The target was cell division protein ZapA from Thermosipho.

Target sequence: MIKKRFNINGRNYIVESDSDEKILDYIEKRIKELNEKYEELSSTDERFLVMLCELIEREYYLTEKINEILKRLNDLEERSLEDRSI

Starting minibinder: SIREAVHKALEEIIQMENEVIKANEQKGWKEAAELMKKLQKVKGILAAGDLKKTIREAKKLLILIKKVHEENLKNGPKFKVN

The two are predicted to dock like this:
């Protein structure tokens, strides 16, 4: 178990995980970045909420981008077949 | 041009693969190695000029990337707060 200390809105949280230290370092970096981004929100609950919304939005965007690329590849495949005619 | 659109799509696929591999590092490198191998195959087919085969193999790669991404969402590390 690896312990990490996260500071969010002036409060310290100790999190234990059996995750790789490299992953925990990445999480620490992202939490620090989000906490600084939303430093104008003095309510801890509100800051947590917007940080969570941003992470969920990124998750949604990644899925939607993959689907968009798949649609474009399907369209390119159809156009490639049509371009065979002379 | 279709060739230019395929190149752009492949660049975006490379970006998606990198993000998914980064998120999957804890599961070991078996899935990452498979994604990298398939990407190199797609790049090689594109370099050989076979656009139709490139599109087909790019679709297969992207479907695999999506599968790995969805597995990452389900099987992430567990956390305990003290």
């Amino acid at each position: 178990m690896i312990k990490k200390r996260f500071n969010i809105n002036g409060r310290n949280y100790i999190v234990e995980s059996d995750s790789d230290e490299k992953i925990l370092d990445y999480i620490e970096k992202r939490i620090k970045e989000l906490n600084e981004k939303y430093e104008e929100l003095s309510s801890t609950d509100e800051r947590f909420l917007v940080m969570l919304c941003e992470l969920i939005e990124r998750e949604y965007y990644l899925t939607e981008k993959i689907n968009e690329i798949l649609k474009r590849l399907n369209d390119l495949e159809e156009r490639s077949l049509e371009d065979r005619s002379i | 041009s279709i060739r230019e659109a395929v190149h752009k799509a492949l660049e975006e696929i490379i970006q998606m693969e990198n993000e998914v591999i980064k998120a999957n590092e804890q599961k070991g490198w078996k899935e990452a190695a498979e994604l990298m191998k398939k990407l190199q195959k797609v790049k090689g087919i594109l370099a050989a000029g076979d656009l139709k085969k490139t599109i087909r193999e790019a679709k297969k790669l992207l479907i695999l990337i999506k599968k790995v991404h969805e597995e990452n969402l389900k099987n992430g590390p567990k956390f305990k707060v003290n």

All structures and binding changes described here were computed, not measured.

The binder was first altered by R56K+L62A, and its predicted grip on the target stayed about the same. Binder L62, in helix 3, had rested against target I66, I69 and L70. Alanine reached only L70, but binder I63 joined it there, perhaps compensating. Position 56 had only grazed the target, and the starting design remained the current lead.

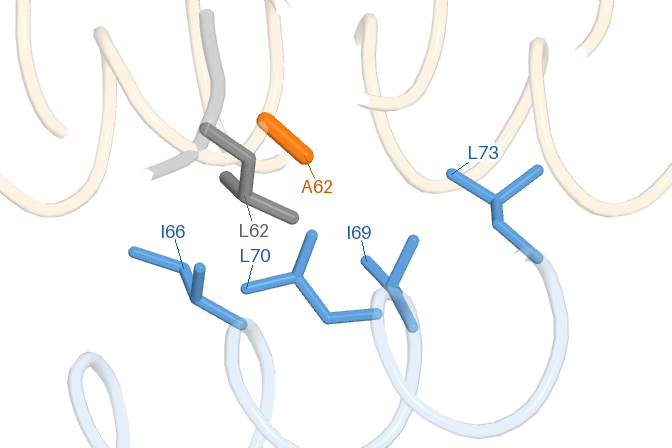
Binder L62A beside target I66, I69, L70 and L73, with the old side chain gray, the new one orange and target residues blue. The close-ups each come from a single predicted structure, whose polar contacts are dashed; some don't hold up in repeat predictions, and the text doesn't count them.

The E12T+K52W mutation compromised predicted affinity. In helix 1, binder E12 had formed salt bridges with target K65 and R72, which neutral threonine cannot make. The other swap put a bulky ring where binder K52 had met target S80. The model could not place this design reliably, so the cause remained uncertain.

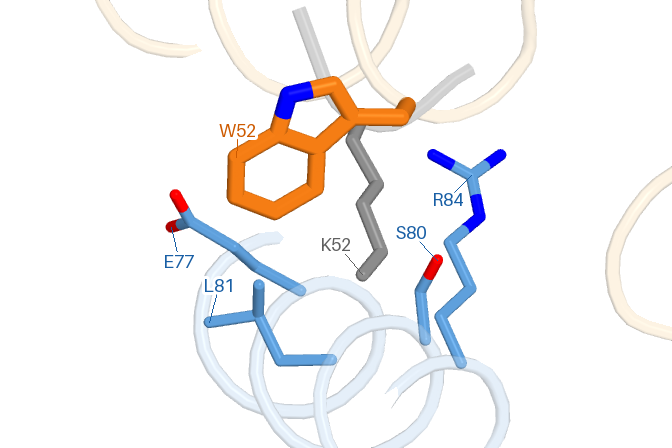
Binder K52W near target E77, S80, L81 and R84.

For the binder carrying K59S+K66E, predicted association was strongly disfavored relative to the current lead. Binder K59 had paired with target E77 and hydrogen-bonded to N74, while binder K66 had hydrogen-bonded to target N67. No dependable pose emerged, but a short serine and an acid were probably poor substitutes for these long, positive donors.

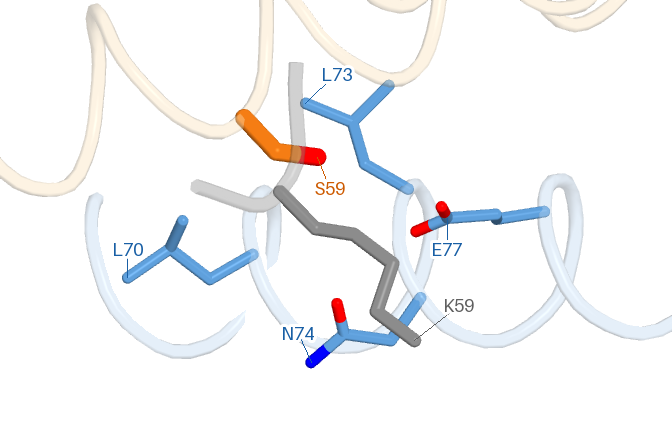
Binder K59S near target L70, L73, N74 and E77.

The I55N+L73H variant's predicted affinity decreased. Binder I55 had lain against target L76 and E77, and binder L73 against target E59. Both swaps made helix 3 more polar and may have weakened its packing, although the modelled complex was too uncertain to show this.

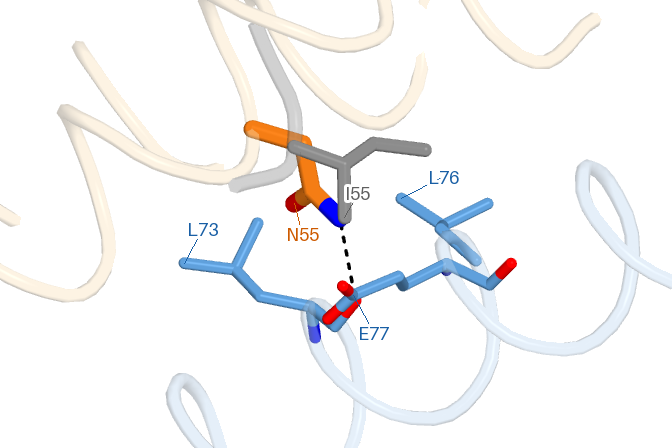
Binder I55N near target L73, L76 and E77.

In the prediction, E19S+L62E was a large loss for binding. Serine removed the charge that had paired binder E19 with target R58, and glutamate introduced one opposite target I66, I69 and L70. The pose was unresolved, but burying an acid in that hydrophobic patch would plausibly cost more than alanine had.

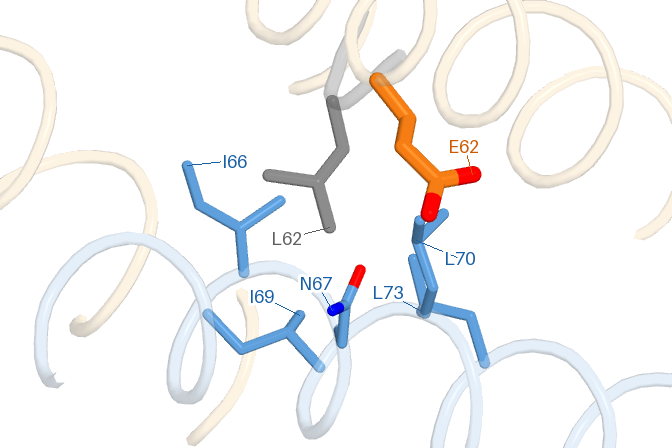
Binder L62E, laid onto the earlier pose, near target I66, I69, L70 and L73.

With K52R+K59D, the binder was predicted to hold the target far less firmly. Arginine preserved the charge at binder position 52, whereas aspartate at 59 replaced the partner of target E77 with a like charge. Repulsion was the likelier explanation, though this design also lacked a reliable pose.

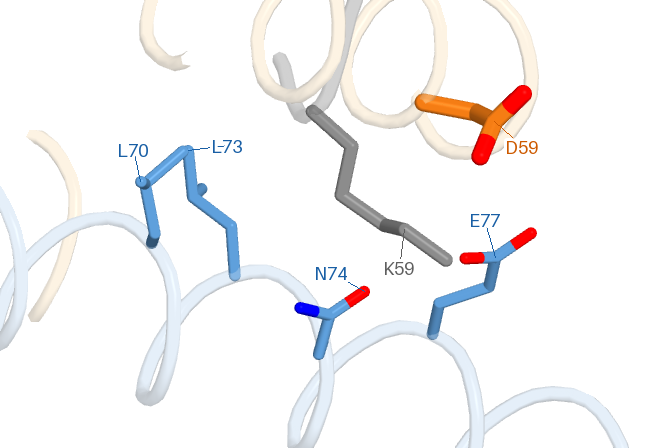
Binder K59D near target L70, L73, N74 and E77.

The next design introduced H69E+N82R, and its predicted grip loosened. At the end of the binder's tail, arginine kept the backbone hydrogen bond to target I14 and turned a hydrogen bond with target E16 into a salt bridge. Glutamate at binder position 69 still touched target L62 but lost histidine's hydrogen bond to T63, which may have outweighed the new charge pair.

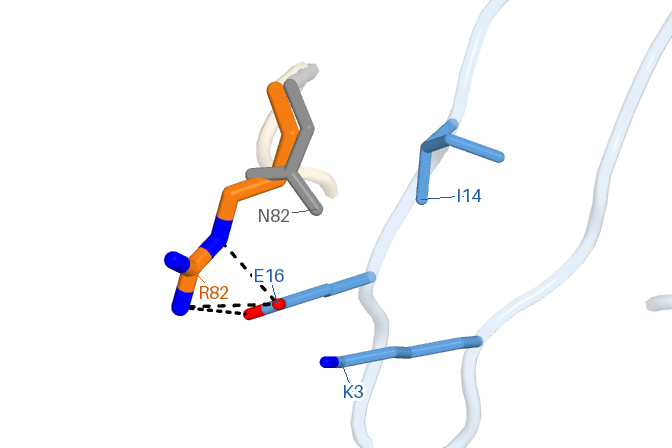
Binder N82R beside target K3, I14 and E16.

The A23S+K52V mutation boosted predicted affinity. Binder K52 had touched only target S80, whereas the compact, nonpolar valine also packed against L81 and R84. Serine at binder position 23 merely brushed target Y26. Elsewhere, binder R56 gained a salt bridge with target E77, and binder A9 reached target L73. This wider contact may have helped, and both swaps were carried forward in the current lead.

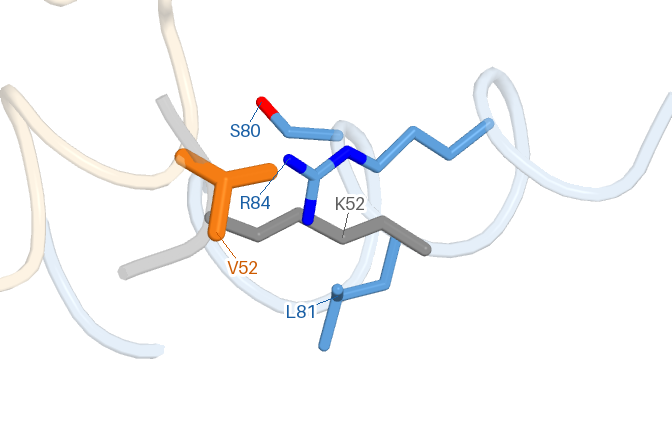
Binder K52V beside target S80, L81 and R84.

For the binder carrying A9E+L62A, predicted association was favored over the current lead. Binder position 9 exchanged its contact with target L73 for a salt bridge with R72 and packing against L76. Binder A62 again reached only target L70. Helix 1 also changed partners: I2 and V6 met target I86 and L10 met target L76, while E12 lost its bridge to target K65. Since L62A had appeared in an earlier neutral design, the new acid was the more likely contributor. Both swaps were kept.

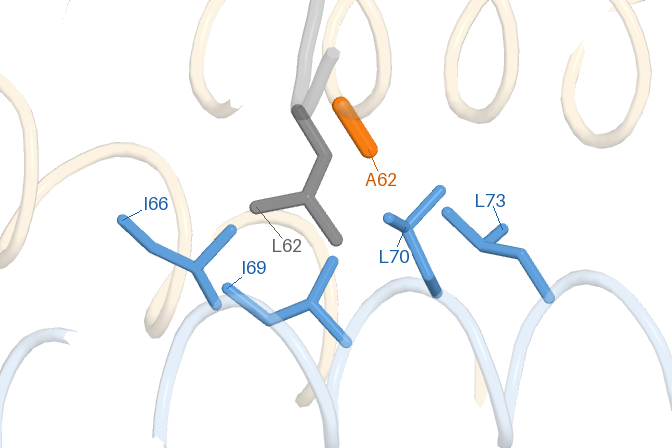
Binder L62A beside target I66, I69, L70 and L73.

The E12R+I13L variant's predicted affinity fell. Arginine at binder position 12 replaced a salt bridge to target R72 with a nearby like charge. Leucine at 13 lay against target I69, where isoleucine had packed against R72 and L73. Binder I2 and V6 also left target I86. Repulsion and altered packing could each have contributed.

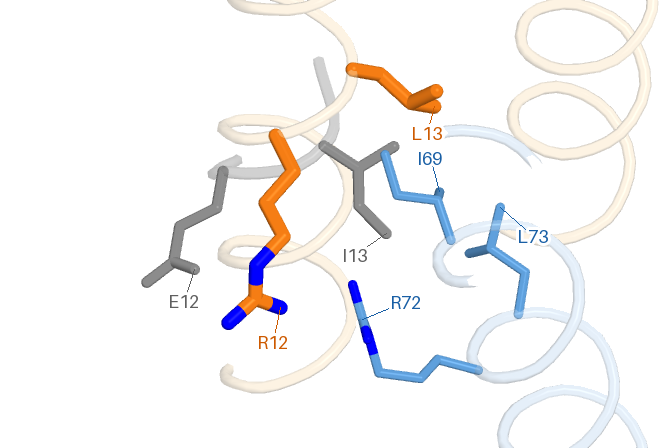
Binder E12R and I13L near target I69, R72 and L73, with the old binder laid onto the new pose.

E19I+K59S was a predicted loss for binding. Binder E19 had by then been paired with target K65, and isoleucine offered only a faint contact with target L62. Serine at binder position 59 lost the links to target N74 and E77 and scarcely reached L70 and L73. The design thus gave up two salt bridges for little new packing.

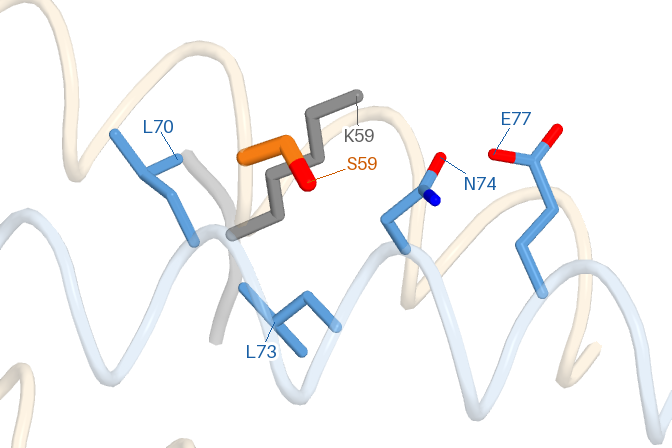
Binder K59S beside target L70, L73, N74 and E77.

With E9L+E12K, the modelled binder held the target much less firmly. Both binder glutamates had formed salt bridges with target R72. Leucine at 9 could only pack against target R72 and L73, while lysine at 12 brought a positive charge close to R72. The large drop suggested that this arginine needed acidic partners.

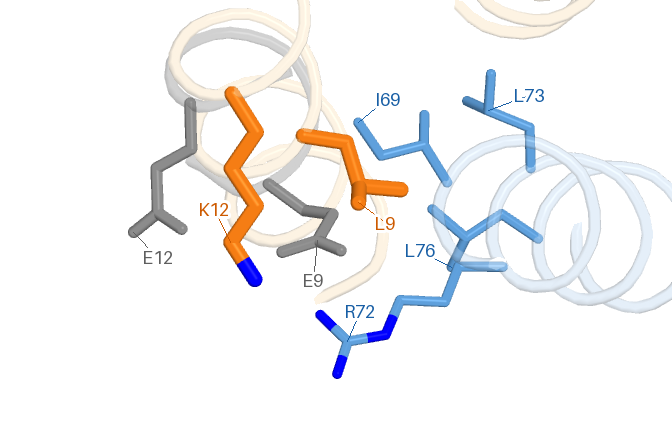
Binder E9L and E12K near target I69, R72, L73 and L76, with the old binder laid onto the new pose.

The binder was next altered by L10Y+I13L, which greatly loosened its predicted grip. Binder L10 had packed against target L76, but tyrosine found no stable contact. Leucine at binder position 13 again met target I69 in place of R72 and L73. The pose shifted, possibly because the aromatic ring did not fit the space left by leucine.

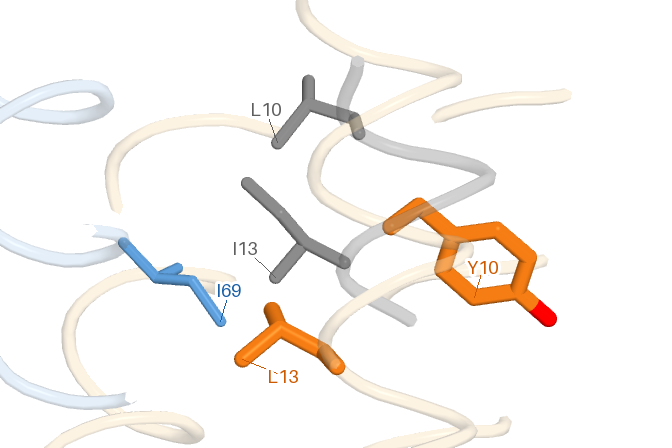
Binder L10Y and I13L with target I69, with the old binder laid onto the new pose.

The Q26K+A58M mutation reduced predicted affinity. Binder Q26 had rested on target Y26, whereas lysine hydrogen-bonded to the backbone of target D18 and packed against S19 and I23. Methionine at binder position 58 retained alanine's contact with target L73. These local changes did not clearly explain the decline, although binder I2 and V6 again lost target I86.

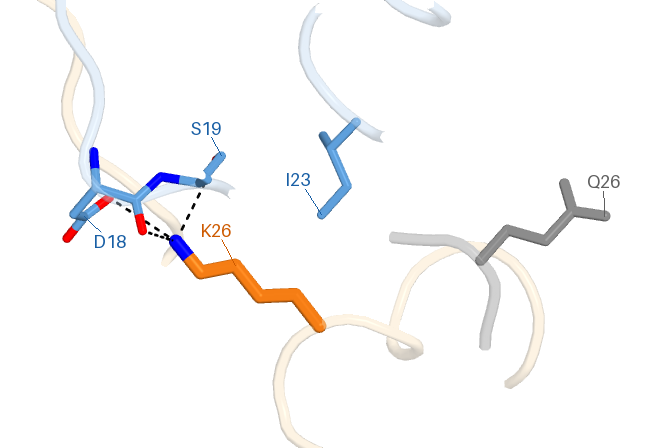
Binder Q26K near target D18, S19 and I23, with the old binder laid onto the new pose.

For the binder carrying H69L+L73Y, predicted association was weaker than for the current lead. Leucine at binder position 69 kept the contact with target L62 but lost both the packing against I66 and the hydrogen bond to T63. Tyrosine at binder position 73 added a hydrogen bond to the backbone of target E59. That addition apparently did not offset the losses, which again included the contacts with target I86.

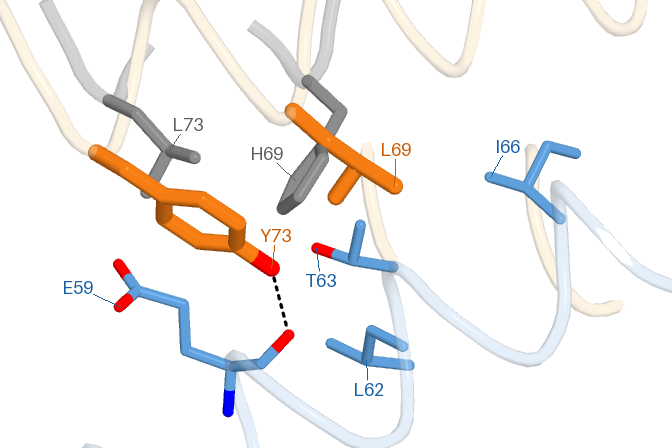
Binder H69L and L73Y beside target E59, L62, T63 and I66.

The Q26E+A58G variant's predicted affinity decreased sharply. Glutamate at binder position 26 gave up the contact with target Y26 and sat near the like-charged D20. Glycine at 58 nearly lost touch with target L73 and may also have destabilized helix 3, since it favors helices far less than alanine does.

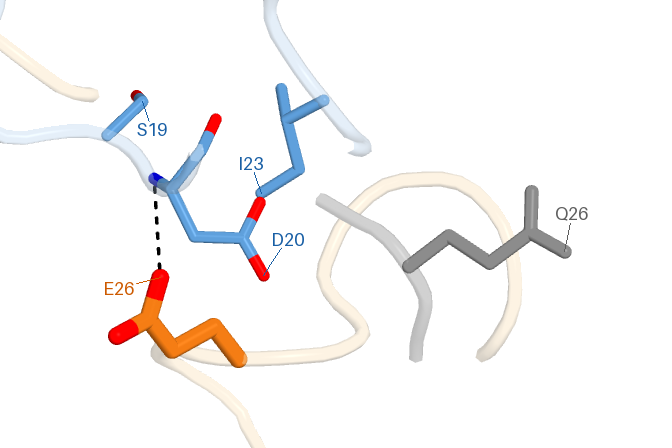
Binder Q26E near target S19, D20 and I23, with the old binder laid onto the new pose.

By the model's estimate, N24F+V52K was a gain for binding. Phenylalanine at binder position 24 lightly touched target L62 and I66, where asparagine had grazed only L62. Binder V52 had by then packed against target I86 alone, and the restored lysine reached S80 as well. Binder R3 gained a hydrogen bond to the backbone of target S85, and binder W29 met target I23. These additions may have outweighed binder H69's lost contact with target L62 and hydrogen bond to T63. This design became the current lead.

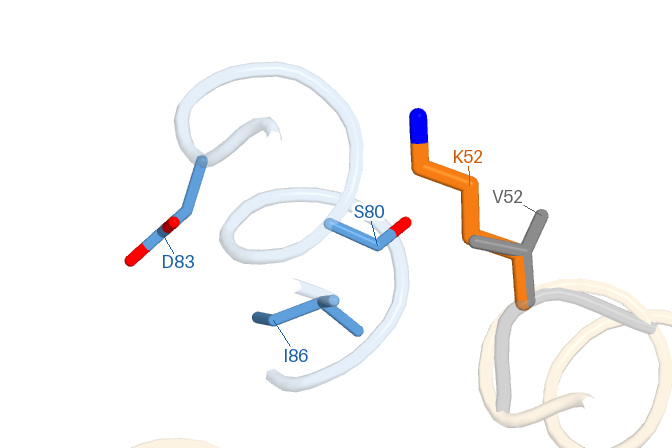
Binder V52K beside target S80, D83 and I86.

With H7R+K22E, the binder was predicted to hold the target about as firmly. Neither helix 1 position made a lasting target contact before or after, which probably explained why even a charge reversal was tolerated. The swaps were not retained.

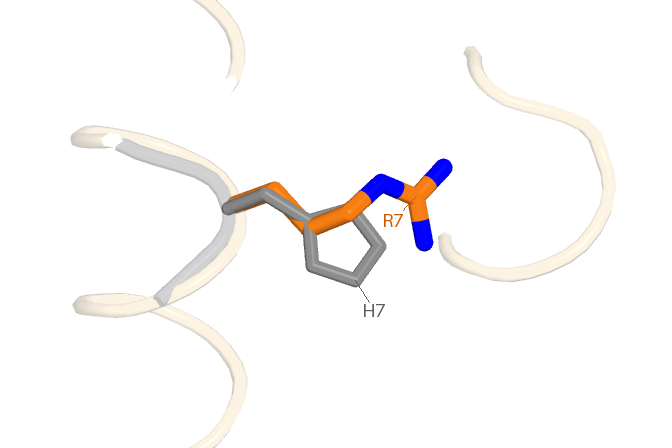
Binder H7R, with no target residue close enough to be drawn.

The binder was then altered by K43M+R56K, and its predicted grip loosened greatly. Neither original residue had a consistent target contact in the current lead. Methionine, in helix 2, only skimmed target L73, and lysine at 56 stayed unengaged. Elsewhere, binder E12 lost its salt bridge with target R72, and binder I13 lost target L73. The earlier neutral design containing R56K pointed tentatively to an indirect effect of K43M.

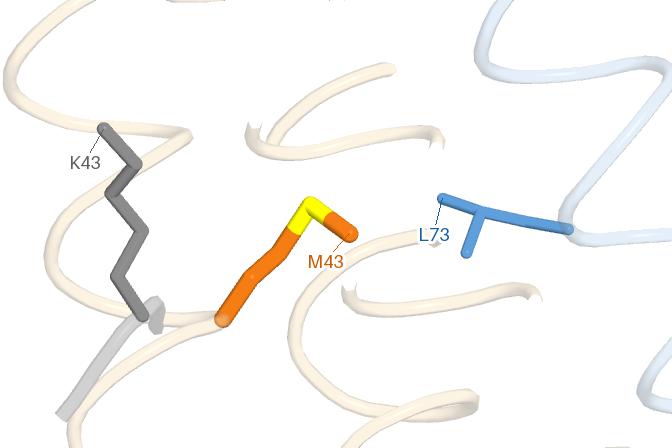
Binder K43M near target L73, with the old binder laid onto the new pose.

The best design overall came from the N24F+V52K step and differed from the start by A9E+A23S+N24F+L62A. It had a confidently modelled interface and was predicted to bind far better than the starting design.

Final sequence: SIREAVHKELEEIIQMENEVIKSFEQKGWKEAAELMKKLQKVKGILAAGDLKKTIREAKKLAILIKKVHEENLKNGPKFKVN

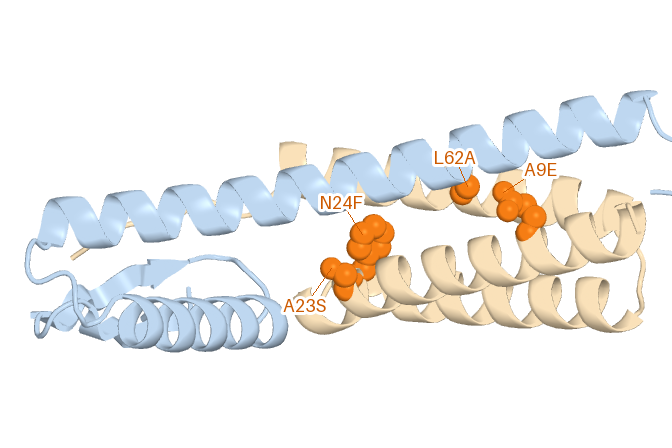
The final complex, with the target pale blue, the binder pale orange and side chains that differ from the start as orange spheres.

The predictions favored a binder that covered the target's hydrophobic helical stripe of L62, I66, I69, L70, L73 and L76 and matched the charges beside it. Binder L10, I13, M16, V20, I55 and A58 supplied nonpolar packing, alanine sufficed at 62, and I2 and V6 covered target I86. Acids were favored at binder positions 9 and 12, facing target R72, and at 19, facing target K65. Long, positive donors suited binder positions 59, beside target N74 and E77, and 66, beside target N67. Histidine at 69 fared better than either replacement. The binder's tail, left unchanged, made backbone hydrogen bonds to target I14, E16 and S17, with F79 packed alongside.

Because swaps were made in pairs, the cautions for single positions remained inferences. The predictions disfavored positive residues facing target R72, acids facing target E77, D20 or the hydrophobic stripe, and polar replacements for binder I55. Designs with tyrosine at binder position 10, leucine at 13, methionine at 43, or methionine or glycine at 58 also fared worse.